Client: The target is the chemotaxis response regulator CheY from Anaerosolibacter, possibly just one domain of it: MENRDVIIVNDSKFETRILKDILFKLGMNPLISDEYMILRDIKHHRPFMVIVNYILEDSTGDRIIEEIKRKAPKTVCILSSSNLLLMKDFSSSPIDQIMKTPITIDKMKEILKGYLPKKNNQCIKCGKIIQDDFNICPYCGTQLKIRA

My starting design is a 70-residue minibinder: QPSALELIIDSYKSYKDNPSLRREFIESLIELESKYRRSIKVFRDKKNPELVRENISALRRARKFRKEIS

The two are predicted to dock like this:
Amino acid sequence: MENRDVIIVNDSKFETRILKDILFKLGMNPLISDEYMILRDIKHHRPFMVIVNYILEDSTGDRIIEEIKRKAPKTVCILSSSNLLLMKDFSSSPIDQIMKTPITIDKMKEILKGYLPKKNNQCIKCGKIIQDDFNICPYCGTQLKIRA
Amino acid sequence: QPSALELIIDSYKSYKDNPSLRREFIESLIELESKYRRSIKVFRDKKNPELVRENISALRRARKFRKEIS
Repeated sequence: MENRDVIIVNDSKFETRILKDILFKLGMNPLISDEYMILRDIKHHRPFMVIVNYILEDSTGDRIIEEIKRKAPKTVCILSSSNLLLMKDFSSSPIDQIMKTPITIDKMKEILKGYLPKKNNQCIKCGKIIQDDFNICPYCGTQLKIRA
Repeated sequence: QPSALELIIDSYKSYKDNPSLRREFIESLIELESKYRRSIKVFRDKKNPELVRENISALRRARKFRKEIS
């Protein structure tokens, strides 16, 4: 199965719990890190995506993403913020996308489907994002395709 | 889309009679207040007065609510 690890870097436990629950419901493997451990955790886990909040304790998320991309240039890096941020203000940063928080499950699904390497759909029973070529959902066992 | 502060306030209405959950709400508000204070510093440095004002307003609202439930 394709890499589904998503690391969350956010100094708010409340916002982290919301995002963790959404990612789990969509079929991702959410992992929690912080601005001090993120480079170690990226080396160890090799995640598909990292979601880094803009406001952190000692740094800002765009600076953290610069460090991440130097070590892991293929990792998708999302900058999250409770404030409305504009990509034009980060044009020199290797940020893949900005995400406003709290995010809805439908919006998170749209973001994830845009970065997953295989064509995807959503399981009709459990709601997890799955590859289009599956006949049976690998999470809940629901039959997805009828043999012609 | 409700803010994190609005979600906490709305959730509190459902669980206010549980002392253990009240402490968790207070701790969440302290976290948000710290985040708003840091946001104010960052957006002042970036010379974005609109976001400075938004975060000052959010900080005041969070502090007021935390004192109400304390």

How does it sit?

Consultant: Every structure and outcome here is computed, and none is measured in an assay. The binder's second helix makes most of the contacts. Its E31 meets target S12 and K13, its K35 pairs with target E15, and its R38, S39, V42 and F43 lie along the target loop from Y54 to T60, with F43 also reaching N83 and L85. From the first helix, A4, L7 and I8 gather around target F14. In the third, L51 touches target N83.

Client: Binder K35 has that salt bridge to E15 and also leans on target I55. Can the K35→F variant out-bind the starting design?

Consultant: No, it is predicted to fall far short. The ring still touches I55, but the salt bridge goes, and binder R38 stops packing against target L56. Probably a bulky group with no polar atoms suits this partly acidic spot poorly.

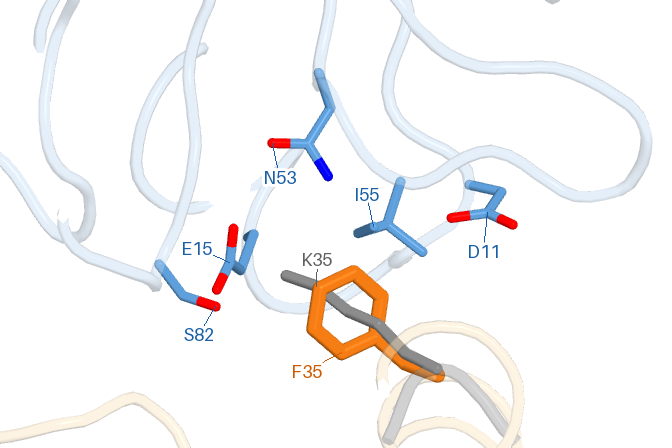
K35→F beside target D11, E15 and I55, with the old side chain gray, the new one orange and target residues blue. Here and below, any dashes link polar atoms that lie close in one sampled model; only those that persist from model to model count as bonds in the text.

Client: Could K35→H, at the same lysine, boost binding?

Consultant: Yes, it is expected to, and this variant becomes the working design. Histidine also gives up the E15 bridge, but it hydrogen-bonds to target D11 and S82 while packing against D11 and I55. Binder E31 gains a bond to the backbone of target F14, and R38 shifts from target L56 toward D11. I infer that a compact ring works here when it brings hydrogen-bonding atoms, which phenylalanine lacks.

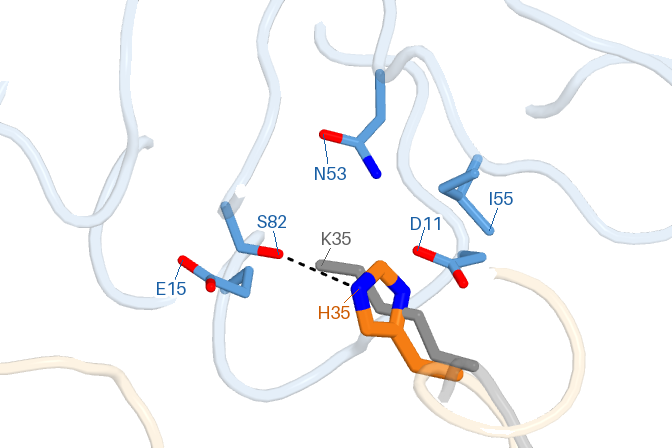
K35→H with target D11, E15, I55 and S82.

Client: In the first helix, A4 rests on target F14. Is A4→S a gain, a loss or neutral?

Consultant: Neutral, by prediction, so alanine stays. Serine keeps the F14 contact and adds a hydrogen bond to target E15, which may merely replace bonds to water.

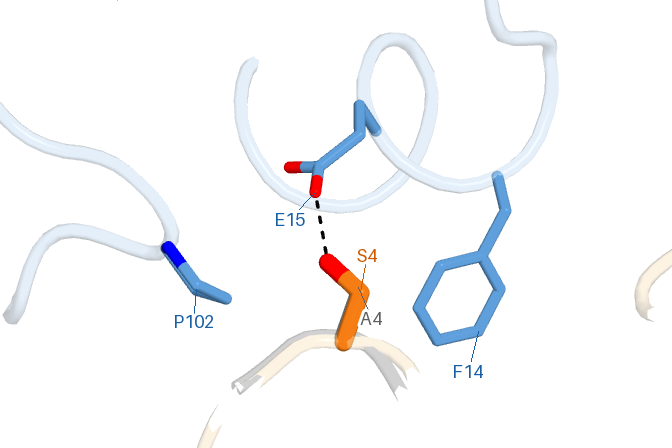
A4→S with target F14, E15 and P102.

Client: Binder F43 lies against target Y54, N83 and L85. If we make F43→Y, do we lose affinity?

Consultant: No, predicted affinity is kept, though not raised, so F43 remains. Tyrosine holds those contacts, adds target I55 and hydrogen-bonds to N83, as does the binder's own E54. The shared aromatic ring seems to be enough.

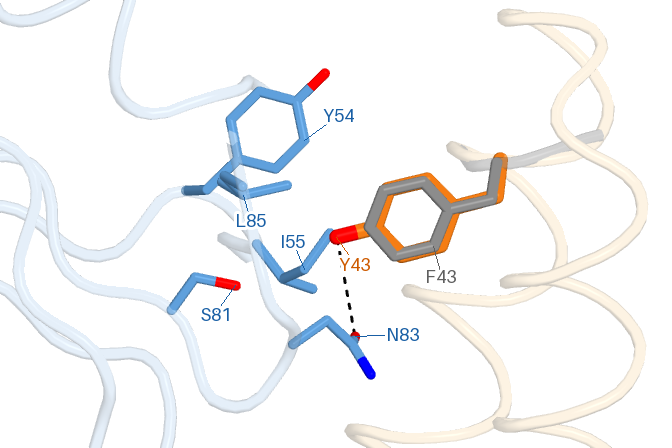
F43→Y with target Y54, I55, N83 and L85.

Client: D45, on the second helix, has no steady contact with the target. Is it correct to say that D45→K outperforms the working design?

Consultant: No, the two are computed to be on par. Lysine finds no lasting partner either, which probably explains why reversing the charge matters so little.

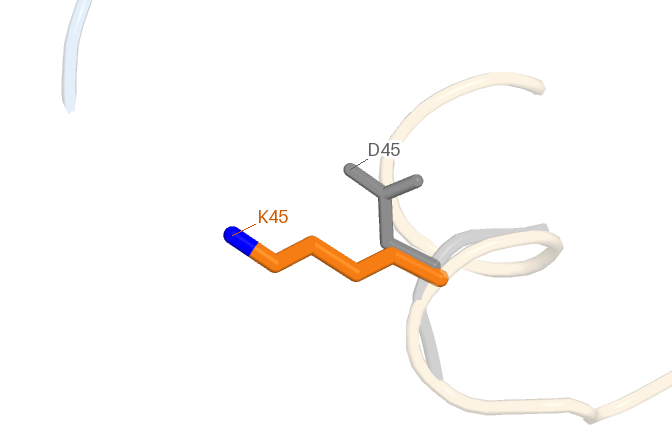
D45→K, with no target residue near enough to be drawn.

Client: Binder E31 touches target S12 and K13, hydrogen-bonding to S12 and to the backbone of K13 and F14. What happens with E31→L?

Consultant: Predicted binding gets weaker, so we keep glutamate. Leucine touches only K13 and cannot make those bonds. Binder Q1 also loses a bond to the backbone of target P102, although R38 regains one to that of L56. Backbone NH groups at the start of a helix, where K13 and F14 sit, often welcome a carboxylate, and removing it is the likely cost.

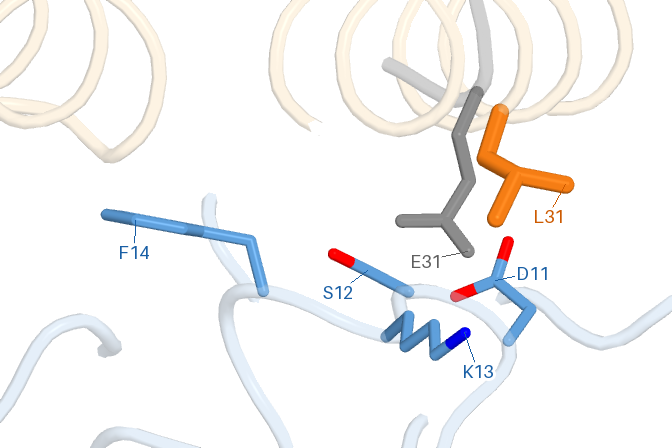
E31→L with target S12, K13 and F14.

Client: Binder S39 sits against target I55. Can S39→V beat the working design?

Consultant: No, it falls far short in the prediction. Valine still touches I55, but binder E31 loses its bonds to target S12 and the F14 backbone, and binder V42 leaves target T60. Losses on both sides suggest that the branched side chain is too bulky and nudges the helix out of place.

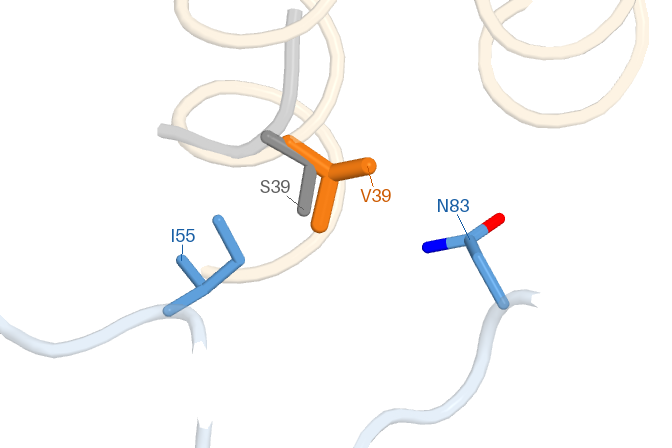
S39→V with target I55 and N83.

Client: Back to E31, with its bonds to target S12 and the K13 and F14 backbone. Could E31→D strengthen binding?

Consultant: Yes, it likely does, and D31 joins H35 in the working design. Aspartate keeps the same bonds with a side chain one carbon shorter. Binder S28 now meets target F14, R38 bonds to the backbone of target D11, and F43 reaches target I55, while L7 leaves F14. The shorter reach may let the second helix settle more snugly.

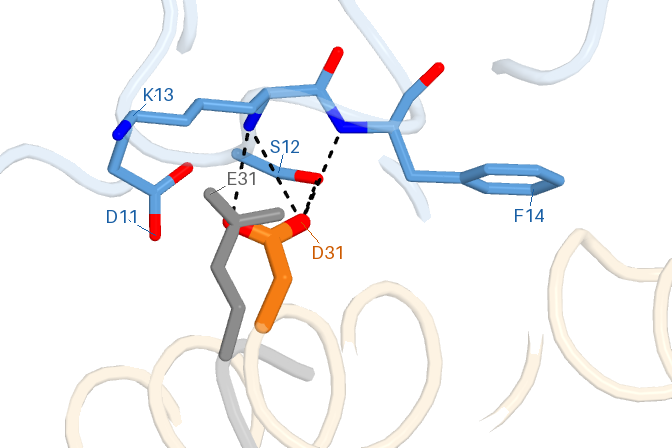
E31→D with target S12, K13 and F14.

Client: K46, farther along that helix, only grazes target Y54. How would you label K46→Y?

Consultant: Neutral in the model, so lysine stays. Tyrosine brushes target Y54, T60 and R63, apparently too lightly to matter.

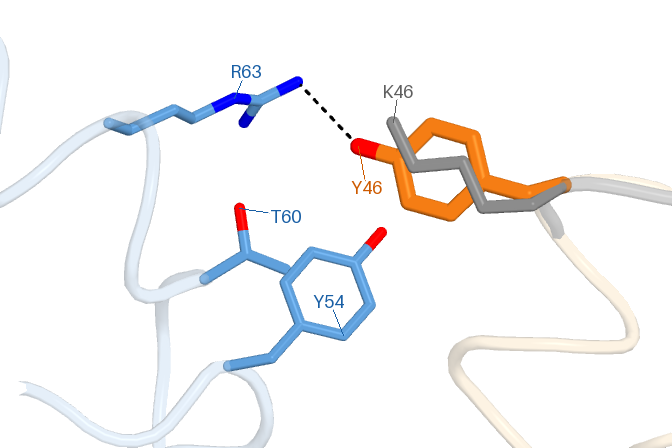
K46→Y with target Y54, T60 and R63.

Client: Binder D31 now holds target S12 and the K13 and F14 backbone. Does D31→Q cost us affinity?

Consultant: Yes, predicted affinity falls, and we keep aspartate. Glutamine bonds to the backbone of target D11 and K13, but no longer to S12 or F14. The contacts that binder S28, R38 and F43 gained with aspartate also vanish. Taken with leucine and glutamate, this suggests that both negative charge and short length count.

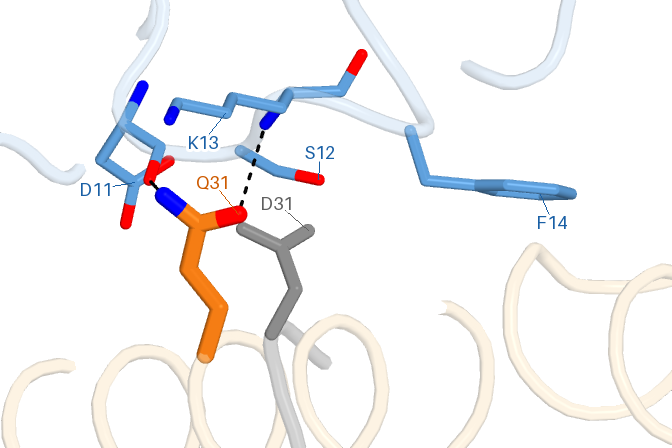
D31→Q with target D11, S12, K13 and F14.

Client: With D31 in place, binder F43 touches target Y54, I55, N83 and L85. Is it fair to say that F43→Y outperforms the working design in this setting?

Consultant: No, predicted performance is on par. This time tyrosine contacts only Y54 and I55. Those may be the ring's more important partners, since losing N83 and L85 has no clear cost.

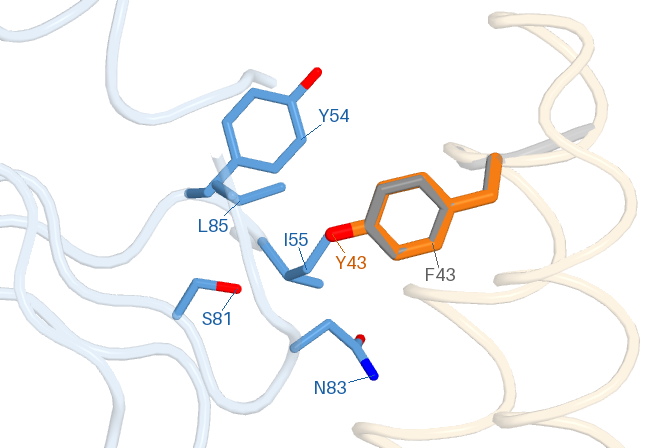
F43→Y with target Y54, I55, N83 and L85.

Client: Binder R38 forms salt bridges with target D11 and E57 and bonds to the D11 backbone. What happens if we go with R38→G?

Consultant: Predicted binding is roughly unchanged, and arginine stays. Glycine loses all of that and merely skims target I55. The contacts don't explain this result, though salt bridges open to water often contribute little.

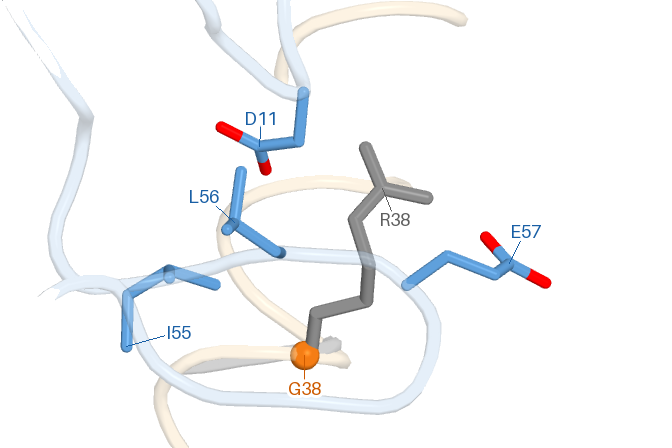
R38→G with target D11, I55 and E57.

Client: At the binder's tip, Q1 lies on target P102 and T104 and bonds to the P102 backbone. Can Q1→F out-bind the working design?

Consultant: No, the prediction is a tie. Phenylalanine touches both residues without the bond. A chain end is often mobile, which may blunt any effect.

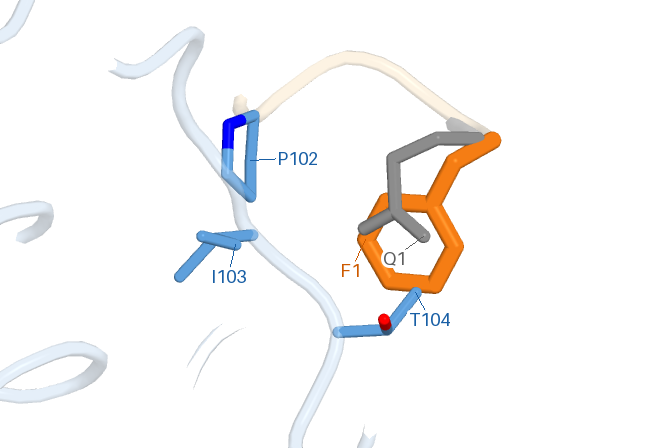
Q1→F with target P102 and T104.

Client: Returning to R38 and its bridges to target D11 and E57, could R38→K boost binding?

Consultant: No, binding likely stays level. Lysine keeps both bridges, loses the backbone bond and adds contact with target I55. Since glycine does about as well, the retained charge is probably not the reason.

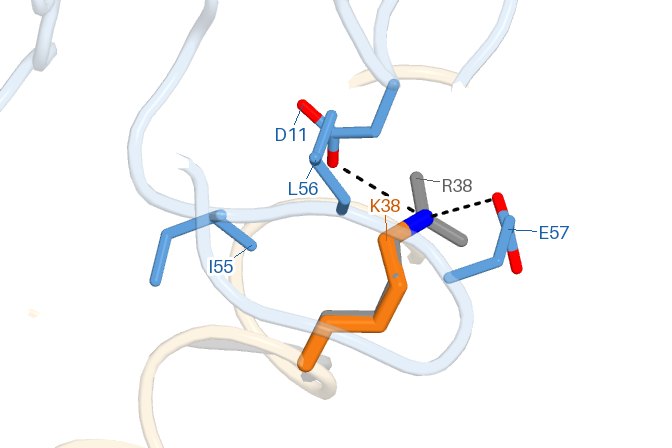
R38→K with target D11, I55 and E57.

Client: Binder S39 still rests on target I55. Is S39→A a gain, a loss or neutral?

Consultant: It is predicted to be neutral, so serine stays. Alanine keeps the I55 contact. Set beside valine, this suggests that small size matters and the hydroxyl is optional.

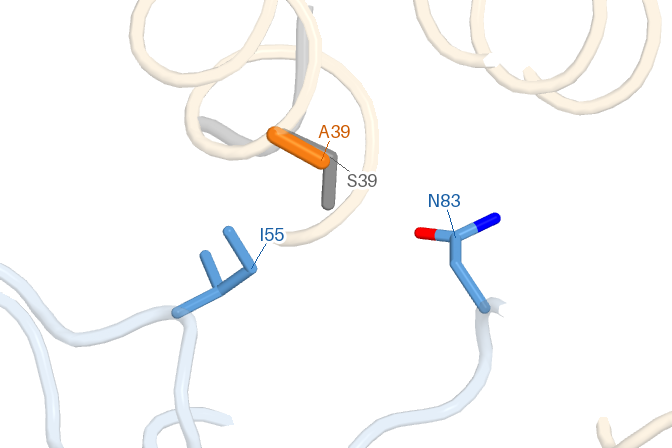
S39→A with target I55 and N83.

Client: L32, on the second helix, makes only glancing contact with target S12 and F14. Do we lose affinity with L32→V?

Consultant: No, modelled affinity holds steady. Valine settles against F14, and binder L7 returns to that ring as S28 leaves it. The exchanges appear to cancel out.

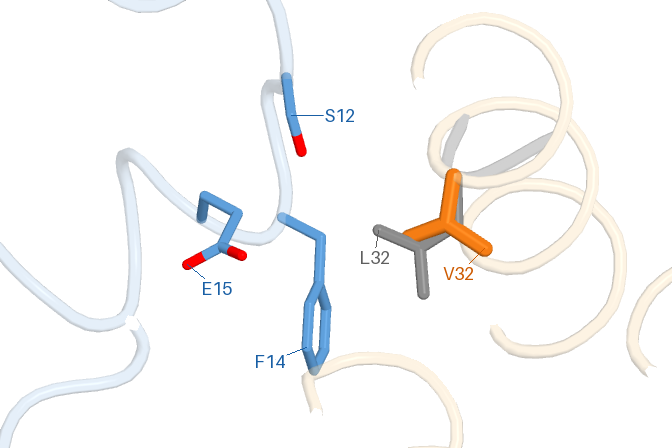
L32→V with target S12 and F14.

Client: Take R38 again, paired with target D11 and E57. Would it be correct to say that R38→T outperforms the working design?

Consultant: No, it is expected to perform about equally. Threonine packs against target I55 with no salt bridges, and binder V42 loses target T60. Like glycine and lysine, it suggests that this position is permissive.

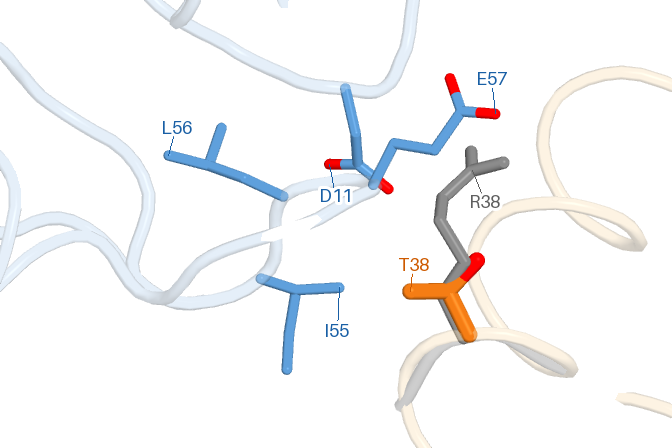
R38→T with target D11, I55 and E57.

Client: S3, just before the first helix, scarcely reaches target P102. What does S3→T do to binding?

Consultant: Very little, by prediction. Threonine is just as loosely in touch with P102, so its extra methyl group probably has nothing to fill.

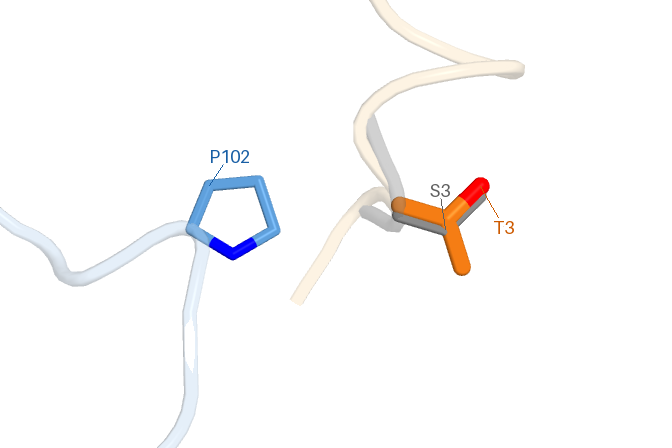
S3→T with target P102.

Client: Binder I8 packs against target F14. Can I8→M out-bind the working design?

Consultant: No, they are predicted to tie, so isoleucine stays. Methionine keeps the F14 contact, and binder L7 replaces S28 at that ring, while D31 loses its hold on target S12. Either hydrophobic side chain seems able to cover F14.

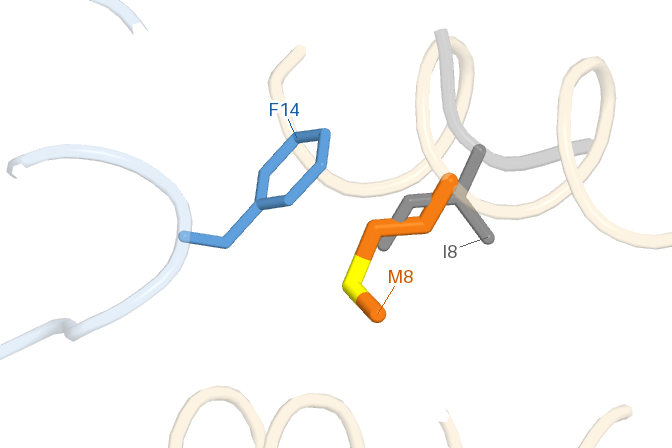
I8→M with target F14.

Client: Which design comes out best overall?

Consultant: The one carrying just K35→H and E31→D. It is predicted to bind far better than the start, with a confidently modelled interface. Its sequence is: QPSALELIIDSYKSYKDNPSLRREFIESLIDLESHYRRSIKVFRDKKNPELVRENISALRRARKFRKEIS

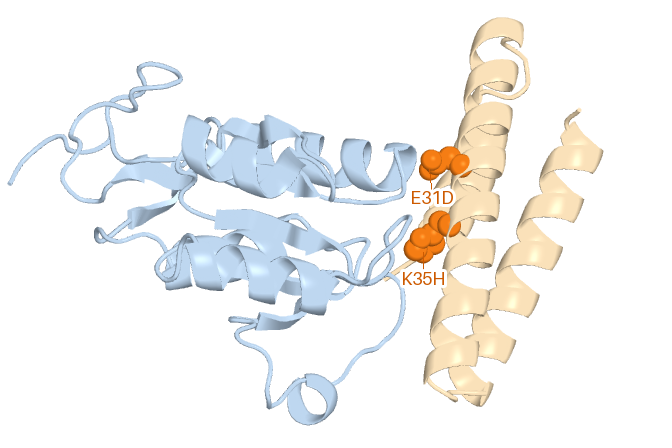
The whole final complex, with the target pale blue, the binder pale orange and the side chains that differ from the start as orange spheres.

Client: So what does this target want from a binder?

Consultant: The predictions favor three features on the binder's second helix. Position 31 wants a short, acidic side chain facing target S12 and the backbone of K13 and F14. Position 35 does best with histidine, bonding to target D11 and S82. Position 39 wants something small, serine or alanine, against target I55.

Around these, the modelled interface uses binder V42 and an aromatic residue at 43 against target Y54 and I55, and the first helix's A4 and I8 against target F14. Binder positions 1, 3, 32, 38, 45 and 46 tolerate the replacements tried, even 38 with its salt bridges. The predictions argue against leucine or glutamine at 31 and, most strongly, against phenylalanine at 35 or valine at 39.